Student: The target is an Ig-like domain-containing protein from a nematode: MSLAPFFEKAPSIINKPDGSVLFECMCNANPEPTIQWFFKDKELSGDRHVMKIKKMVGKWTCTMIMKNPTLQDQGVYKVVATNKNGTHSVEQHYVQSCTANEVFKTQ

The starting design is a 91-residue minibinder: GPKYPFIEGYEDFEYDEELYELMEKLEKKYRKYGEIDIYQTGKYSALIVIRIGRGRWLWVNVNVKSLEELKESLDEIVKKALELAEKLAKQ

In silico complex, binder last:
């Protein structure tokens, strides 16, 4: 019955028609986990980031919508799931490429 | 690209057989250099996902100005993404 949170793979990214970027992942957990999203080790909580969790059959869908993304939003994102049974996280280096000639920027 | 019919933000875009075949060709071409998946995520957009370690991934969100530009540039972008993934994996 109890299940510590577990992300099986990295979140997916979807470009929305309004220019927002949707981060989406699936988390196995019981009971419902608390989800935190981080950018460069700082927890995301502002108006630019809309976060949701939704129960699916056997798992939880976790989303974060980032409004008006720019090149300054490149960097390390982390999603952390926690319930009474444990915690699990995955880390993603997000890079934006606007042309074939653009040099990837990391920090 | 991934589609989740039960999740908000699901998006339709025009199917292009040539782009789809290119993405599959590139995934196969570069398989020996890493765990790589390529998805179309919008009309002129793609996502390149490369595993760089346990629980660590590189995402390259490609947005260009036309379908033709996407088809012409994707191979080079994938090569650069793999080079970056190799550097990140060593950190």

How does it sit on the target?

Tutor: All the structures and binding changes we discuss are computed predictions, not measurements. The binder's third strand runs alongside the target's strand from E91 to S97, joined by backbone hydrogen bonds. Binder W57, W59 and N61 face a surface that includes target A10, P11, I13, N15 and Y94, while L58, V60 and the binder's second helix cover target H93, A100 and F104.

Student: What should E76L do to target engagement?

Tutor: Probably very little, so the starting design remains our template, the best design so far. In the second helix, E76 only grazes target A100. Leucine rests against it, but that added nonpolar contact brings no evident advantage.

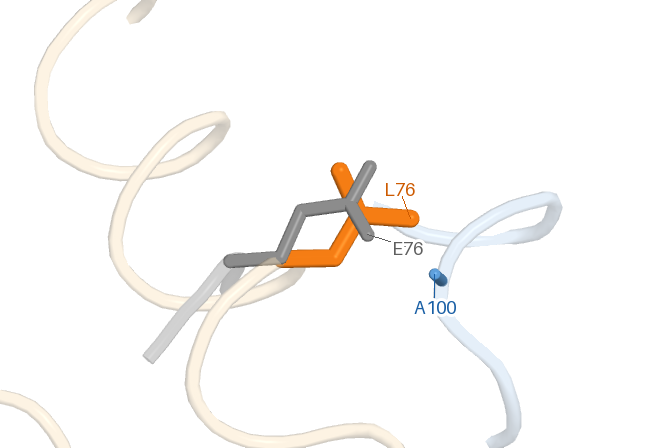
E76L beside target A100, with the old side chain gray, the new one orange and target residues blue. In every panel, a dashed line is a polar contact in that particular model; the text counts only contacts that most of the models share.

Student: Does the W59N mutant outperform the template at binding?

Tutor: Yes, by a wide predicted margin, and it becomes the template. On the third strand, tryptophan lies against target P11, I13, F23, Q92 and Y94. Asparagine touches fewer residues, but keeps the strand pairing and the hydrogen bond to P11's backbone, and adds one to Q92. Binder Y39 and W57 also reach target K9. Perhaps the bulky ring keeps the surrounding interface from settling.

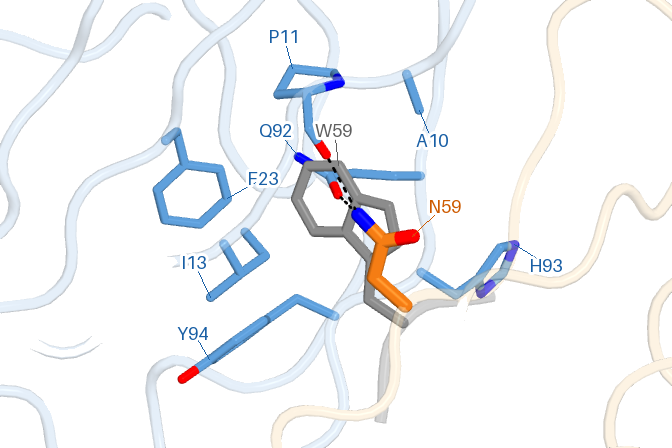
W59N among target P11, I13, F23, Q92 and Y94.

Student: What's the effect of W57Y on binding?

Tutor: Neutral, as modelled, so W57 stays. Either aromatic residue on the third strand covers target K9 and A10 and pairs with target E91 and H93. Tyrosine adds target V90, and the binder's opening loop gains contacts, while binder Y39 loses its hydrogen bond to K9. These changes may cancel.

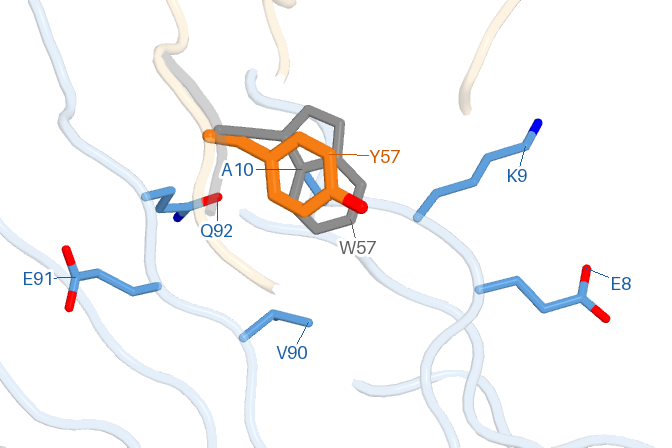
W57Y near target K9, A10, V90 and E91.

Student: Does I52N reduce the binder's affinity?

Tutor: Yes, predicted affinity falls sharply. I52, on the second strand, only brushes target H93 in the template, and the mutant has no reliable bound structure to inspect. A polar replacement might disrupt the binder's own hydrophobic packing.

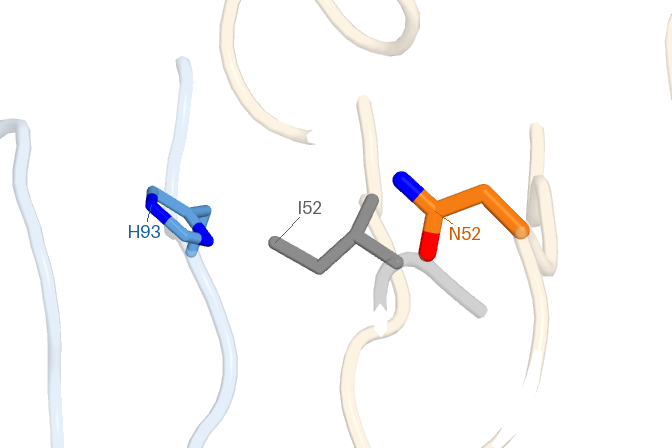
I52N beside target H93.

Student: Gain, loss or no change from A81I?

Tutor: A large predicted loss. A81 sits in the second helix, just within reach of target F104. The mutant cannot be placed on the target with confidence, so I can only infer that a bulky, branched side chain lacks room here.

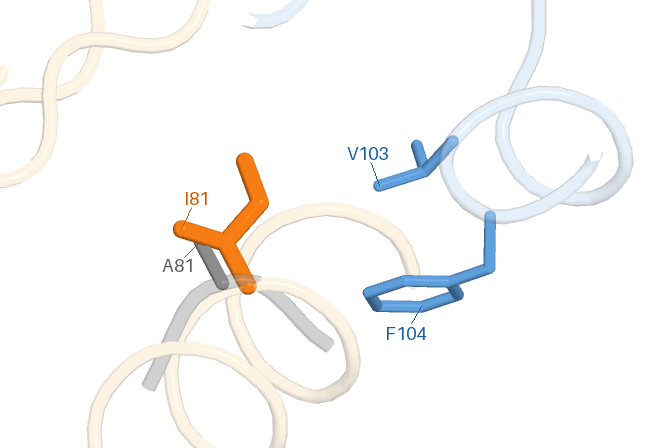
A81I near target V103 and F104.

Student: How would you characterise the impact of S45L on the bound state?

Tutor: It is predicted to be strongly destabilised. The small, polar S45 on the second strand lightly touches target N15. Leucine yields no dependable complex, possibly because it brings nonpolar bulk next to that amide.

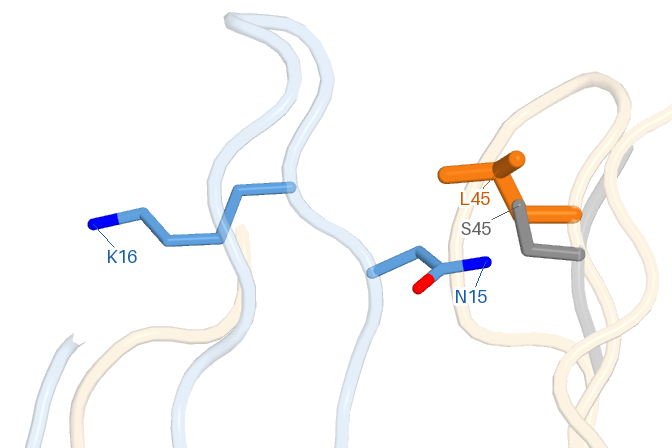
S45L near target N15 and K16.

Student: Predict the consequence of N61S for target engagement.

Tutor: Probably weaker engagement. N61, on the third strand, hydrogen-bonds to target N15, Y94 and Q96. Serine keeps the backbone pairing and the N15 bond, but seems too short for the others. Binder N59 also loses its hydrogen bonds to target P11 and Q92.

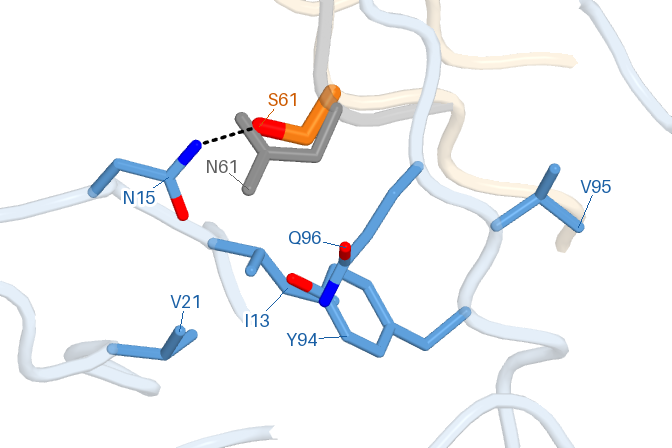
N61S among target I13, N15, Y94 and Q96.

Student: Does the S45M mutant bind better than the template?

Tutor: No, it is predicted to do far worse. Methionine, like serine, hardly contacts target N15. The binder's opening loop gains contacts, but N61 loses its hydrogen bond to target Y94 and its contact with target I13. Taken with leucine, this suggests that bulk at 45 disturbs the neighbouring interface.

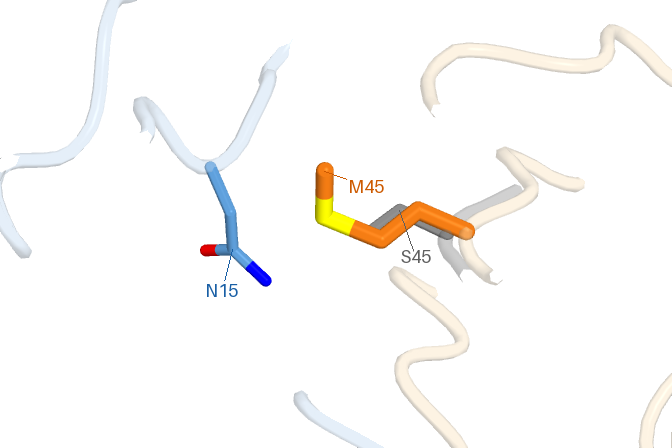
S45M beside target N15.

Student: What's the effect of N59D on binding?

Tutor: Negative, and heavily so in the prediction. No trustworthy bound arrangement emerges. Asparagine can donate a hydrogen bond to the backbone carbonyl of target P11; aspartate cannot, and it probably puts a charge where water has little access.

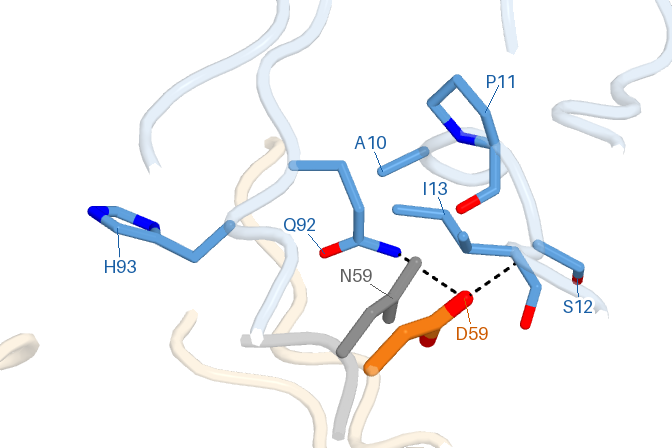
N59D among target P11, I13, Q92 and H93.

Student: Does T41I lower affinity?

Tutor: No, it raises predicted affinity, and joins N59 in the template. On the first strand, threonine only skims target I13 and I14, whereas isoleucine settles against I13, a plausible hydrophobic match. Binder S45 also gains a hydrogen bond to target N15, and binder I7 a backbone bond to target E24, so the benefit may be partly indirect.

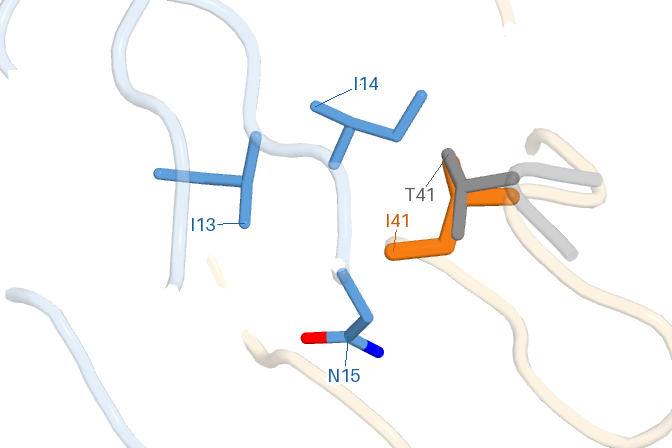
T41I near target I13, I14 and N15.

Student: On this template, is W57Y a gain, a loss or no change?

Tutor: A large computed loss. Tryptophan still covers target K9 and A10, but tyrosine now gives no credible complex. The contacts don't explain the difference from before. A replacement tolerated in one template can evidently be costly in another.

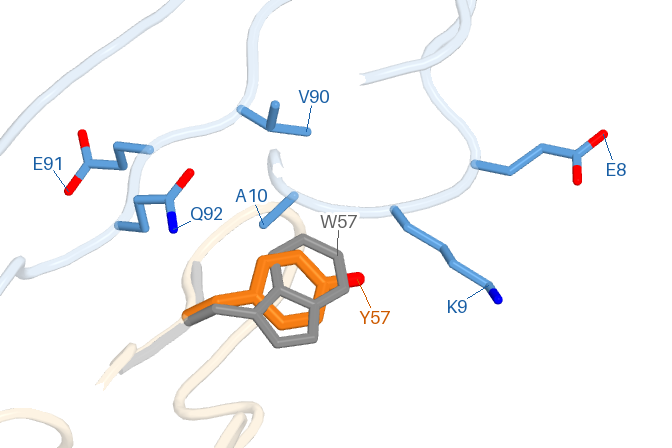
W57Y beside target K9, A10, V90 and Q92.

Student: How does N61D affect the bound state?

Tutor: It is destabilised in the model. Aspartate retains the strand pairing and the hydrogen bonds to target N15 and Y94, but loses contact with target I13, and binder V60 comes off target V95. Since the shape is so similar, the cost may lie in partly burying a charge.

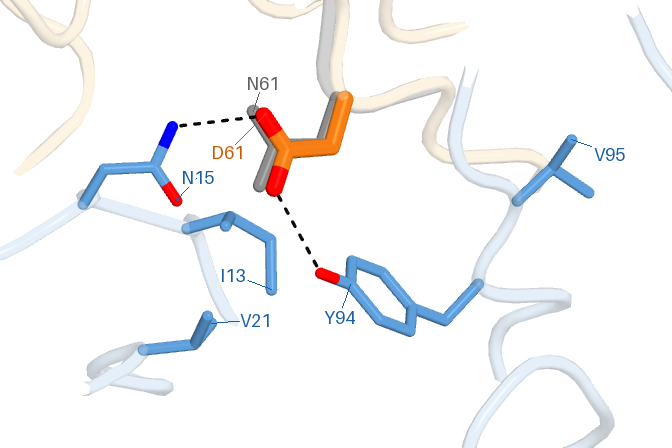
N61D among target I13, N15, Y94 and V95.

Student: What do you predict for engagement with N59L?

Tutor: Probably much stronger engagement, and this mutant becomes the template. Leucine gives up the side-chain hydrogen bonds to target P11 and Q92 and nestles against P11, I13 and Q92, with the strand pairing intact. The site seems to prefer a medium-sized hydrophobic group: tryptophan may be too large, asparagine fits but is polar, and aspartate adds a charge.

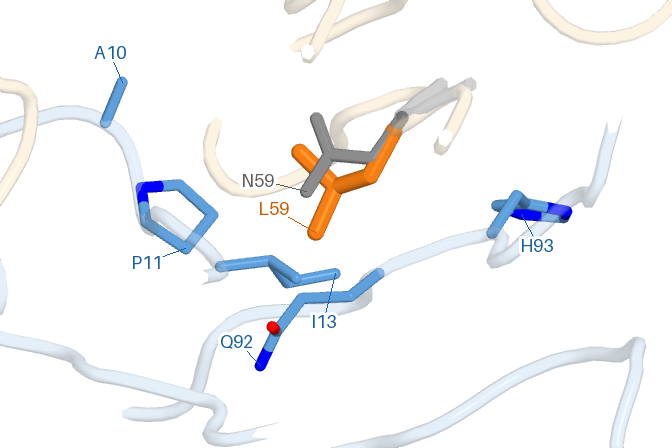
N59L among target P11, I13 and Q92.

Student: Does G55A outperform the template?

Tutor: No, their predicted binding is alike, so glycine stays. This loop residue makes a backbone hydrogen bond with target E91 in both, and the added methyl group appears to be tolerated.

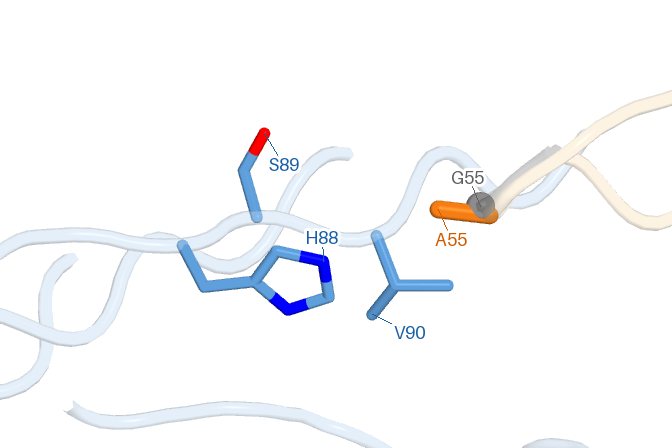
G55A near target H88, S89 and V90.

Student: And a verdict on the effect of L88I?

Tutor: Neutral, by prediction, leaving the template unchanged. From the second helix, both isomers lean on target H93. Binder I41 loses touch with target I14, at no apparent cost.

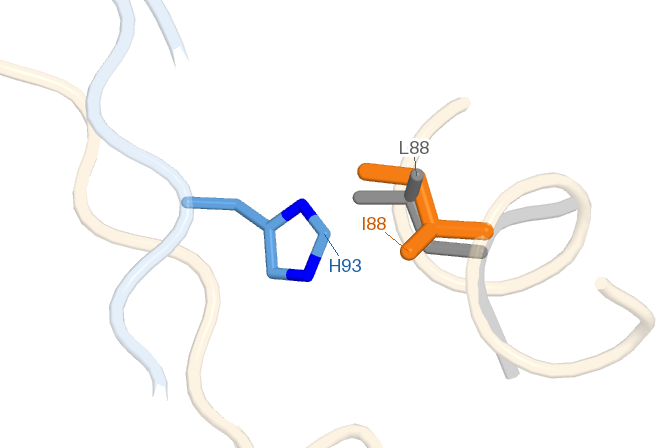
L88I beside target H93.

Student: Does L58Y reduce affinity?

Tutor: Yes, a steep drop is expected. L58 lies against target H93 from the third strand, and tyrosine leaves the binding arrangement uncertain. Its larger ring may not fit between the binder's helix and the target.

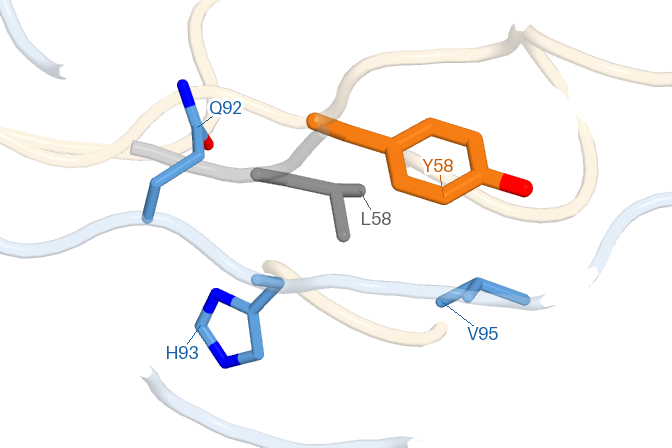
L58Y near target Q92, H93 and V95.

Student: Gain, loss or no change from I41V?

Tutor: No real change is predicted, so I41 stays. Valine touches target I13 and I14 as isoleucine does, and adds a backbone hydrogen bond with target N15. Either branched hydrophobic residue seems to serve.

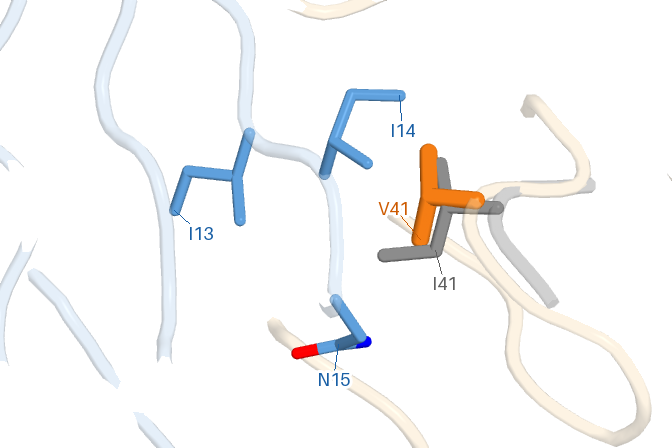
I41V near target I13, I14 and N15.

Student: Which design comes out best overall?

Tutor: The one carrying T41I+W59L, predicted to bind far better than the start, with a confidently modelled interface: GPKYPFIEGYEDFEYDEELYELMEKLEKKYRKYGEIDIYQIGKYSALIVIRIGRGRWLLVNVNVKSLEELKESLDEIVKKALELAEKLAKQ

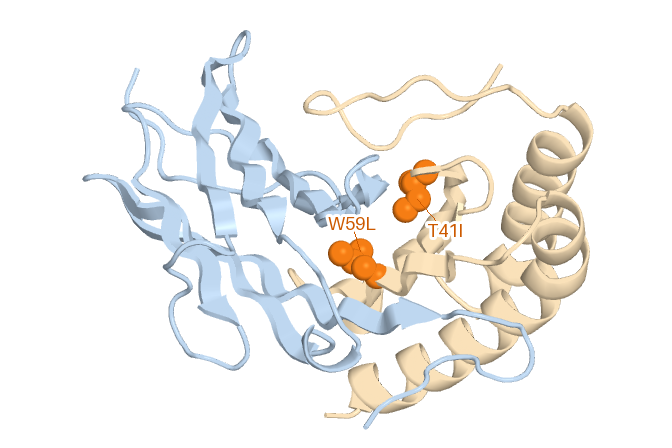
The final complex, with the target pale blue, the binder pale orange and the side chains of T41I+W59L as orange spheres.

Student: So what does this target want from a binder?

Tutor: The predictions favor a strand that pairs with target E91, H93, V95 and S97 through the backbone of binder residues 55 to 63. On that strand they favor leucine at 59 against target P11 and I13, tryptophan at 57 over target A10, and a neutral asparagine at 61 bridging target N15 and Y94. Isoleucine or valine at 41 suits target I13 and I14, and aliphatic side chains at 52, 58 and 88 suit target H93.

They also favor keeping binder positions 45 and 81 small, and avoiding aspartate at 59 or 61, tryptophan at 59, serine at 61, asparagine at 52 and tyrosine at 58. Tyrosine at 57 is a risk, since its predicted effect depends on the rest of the design.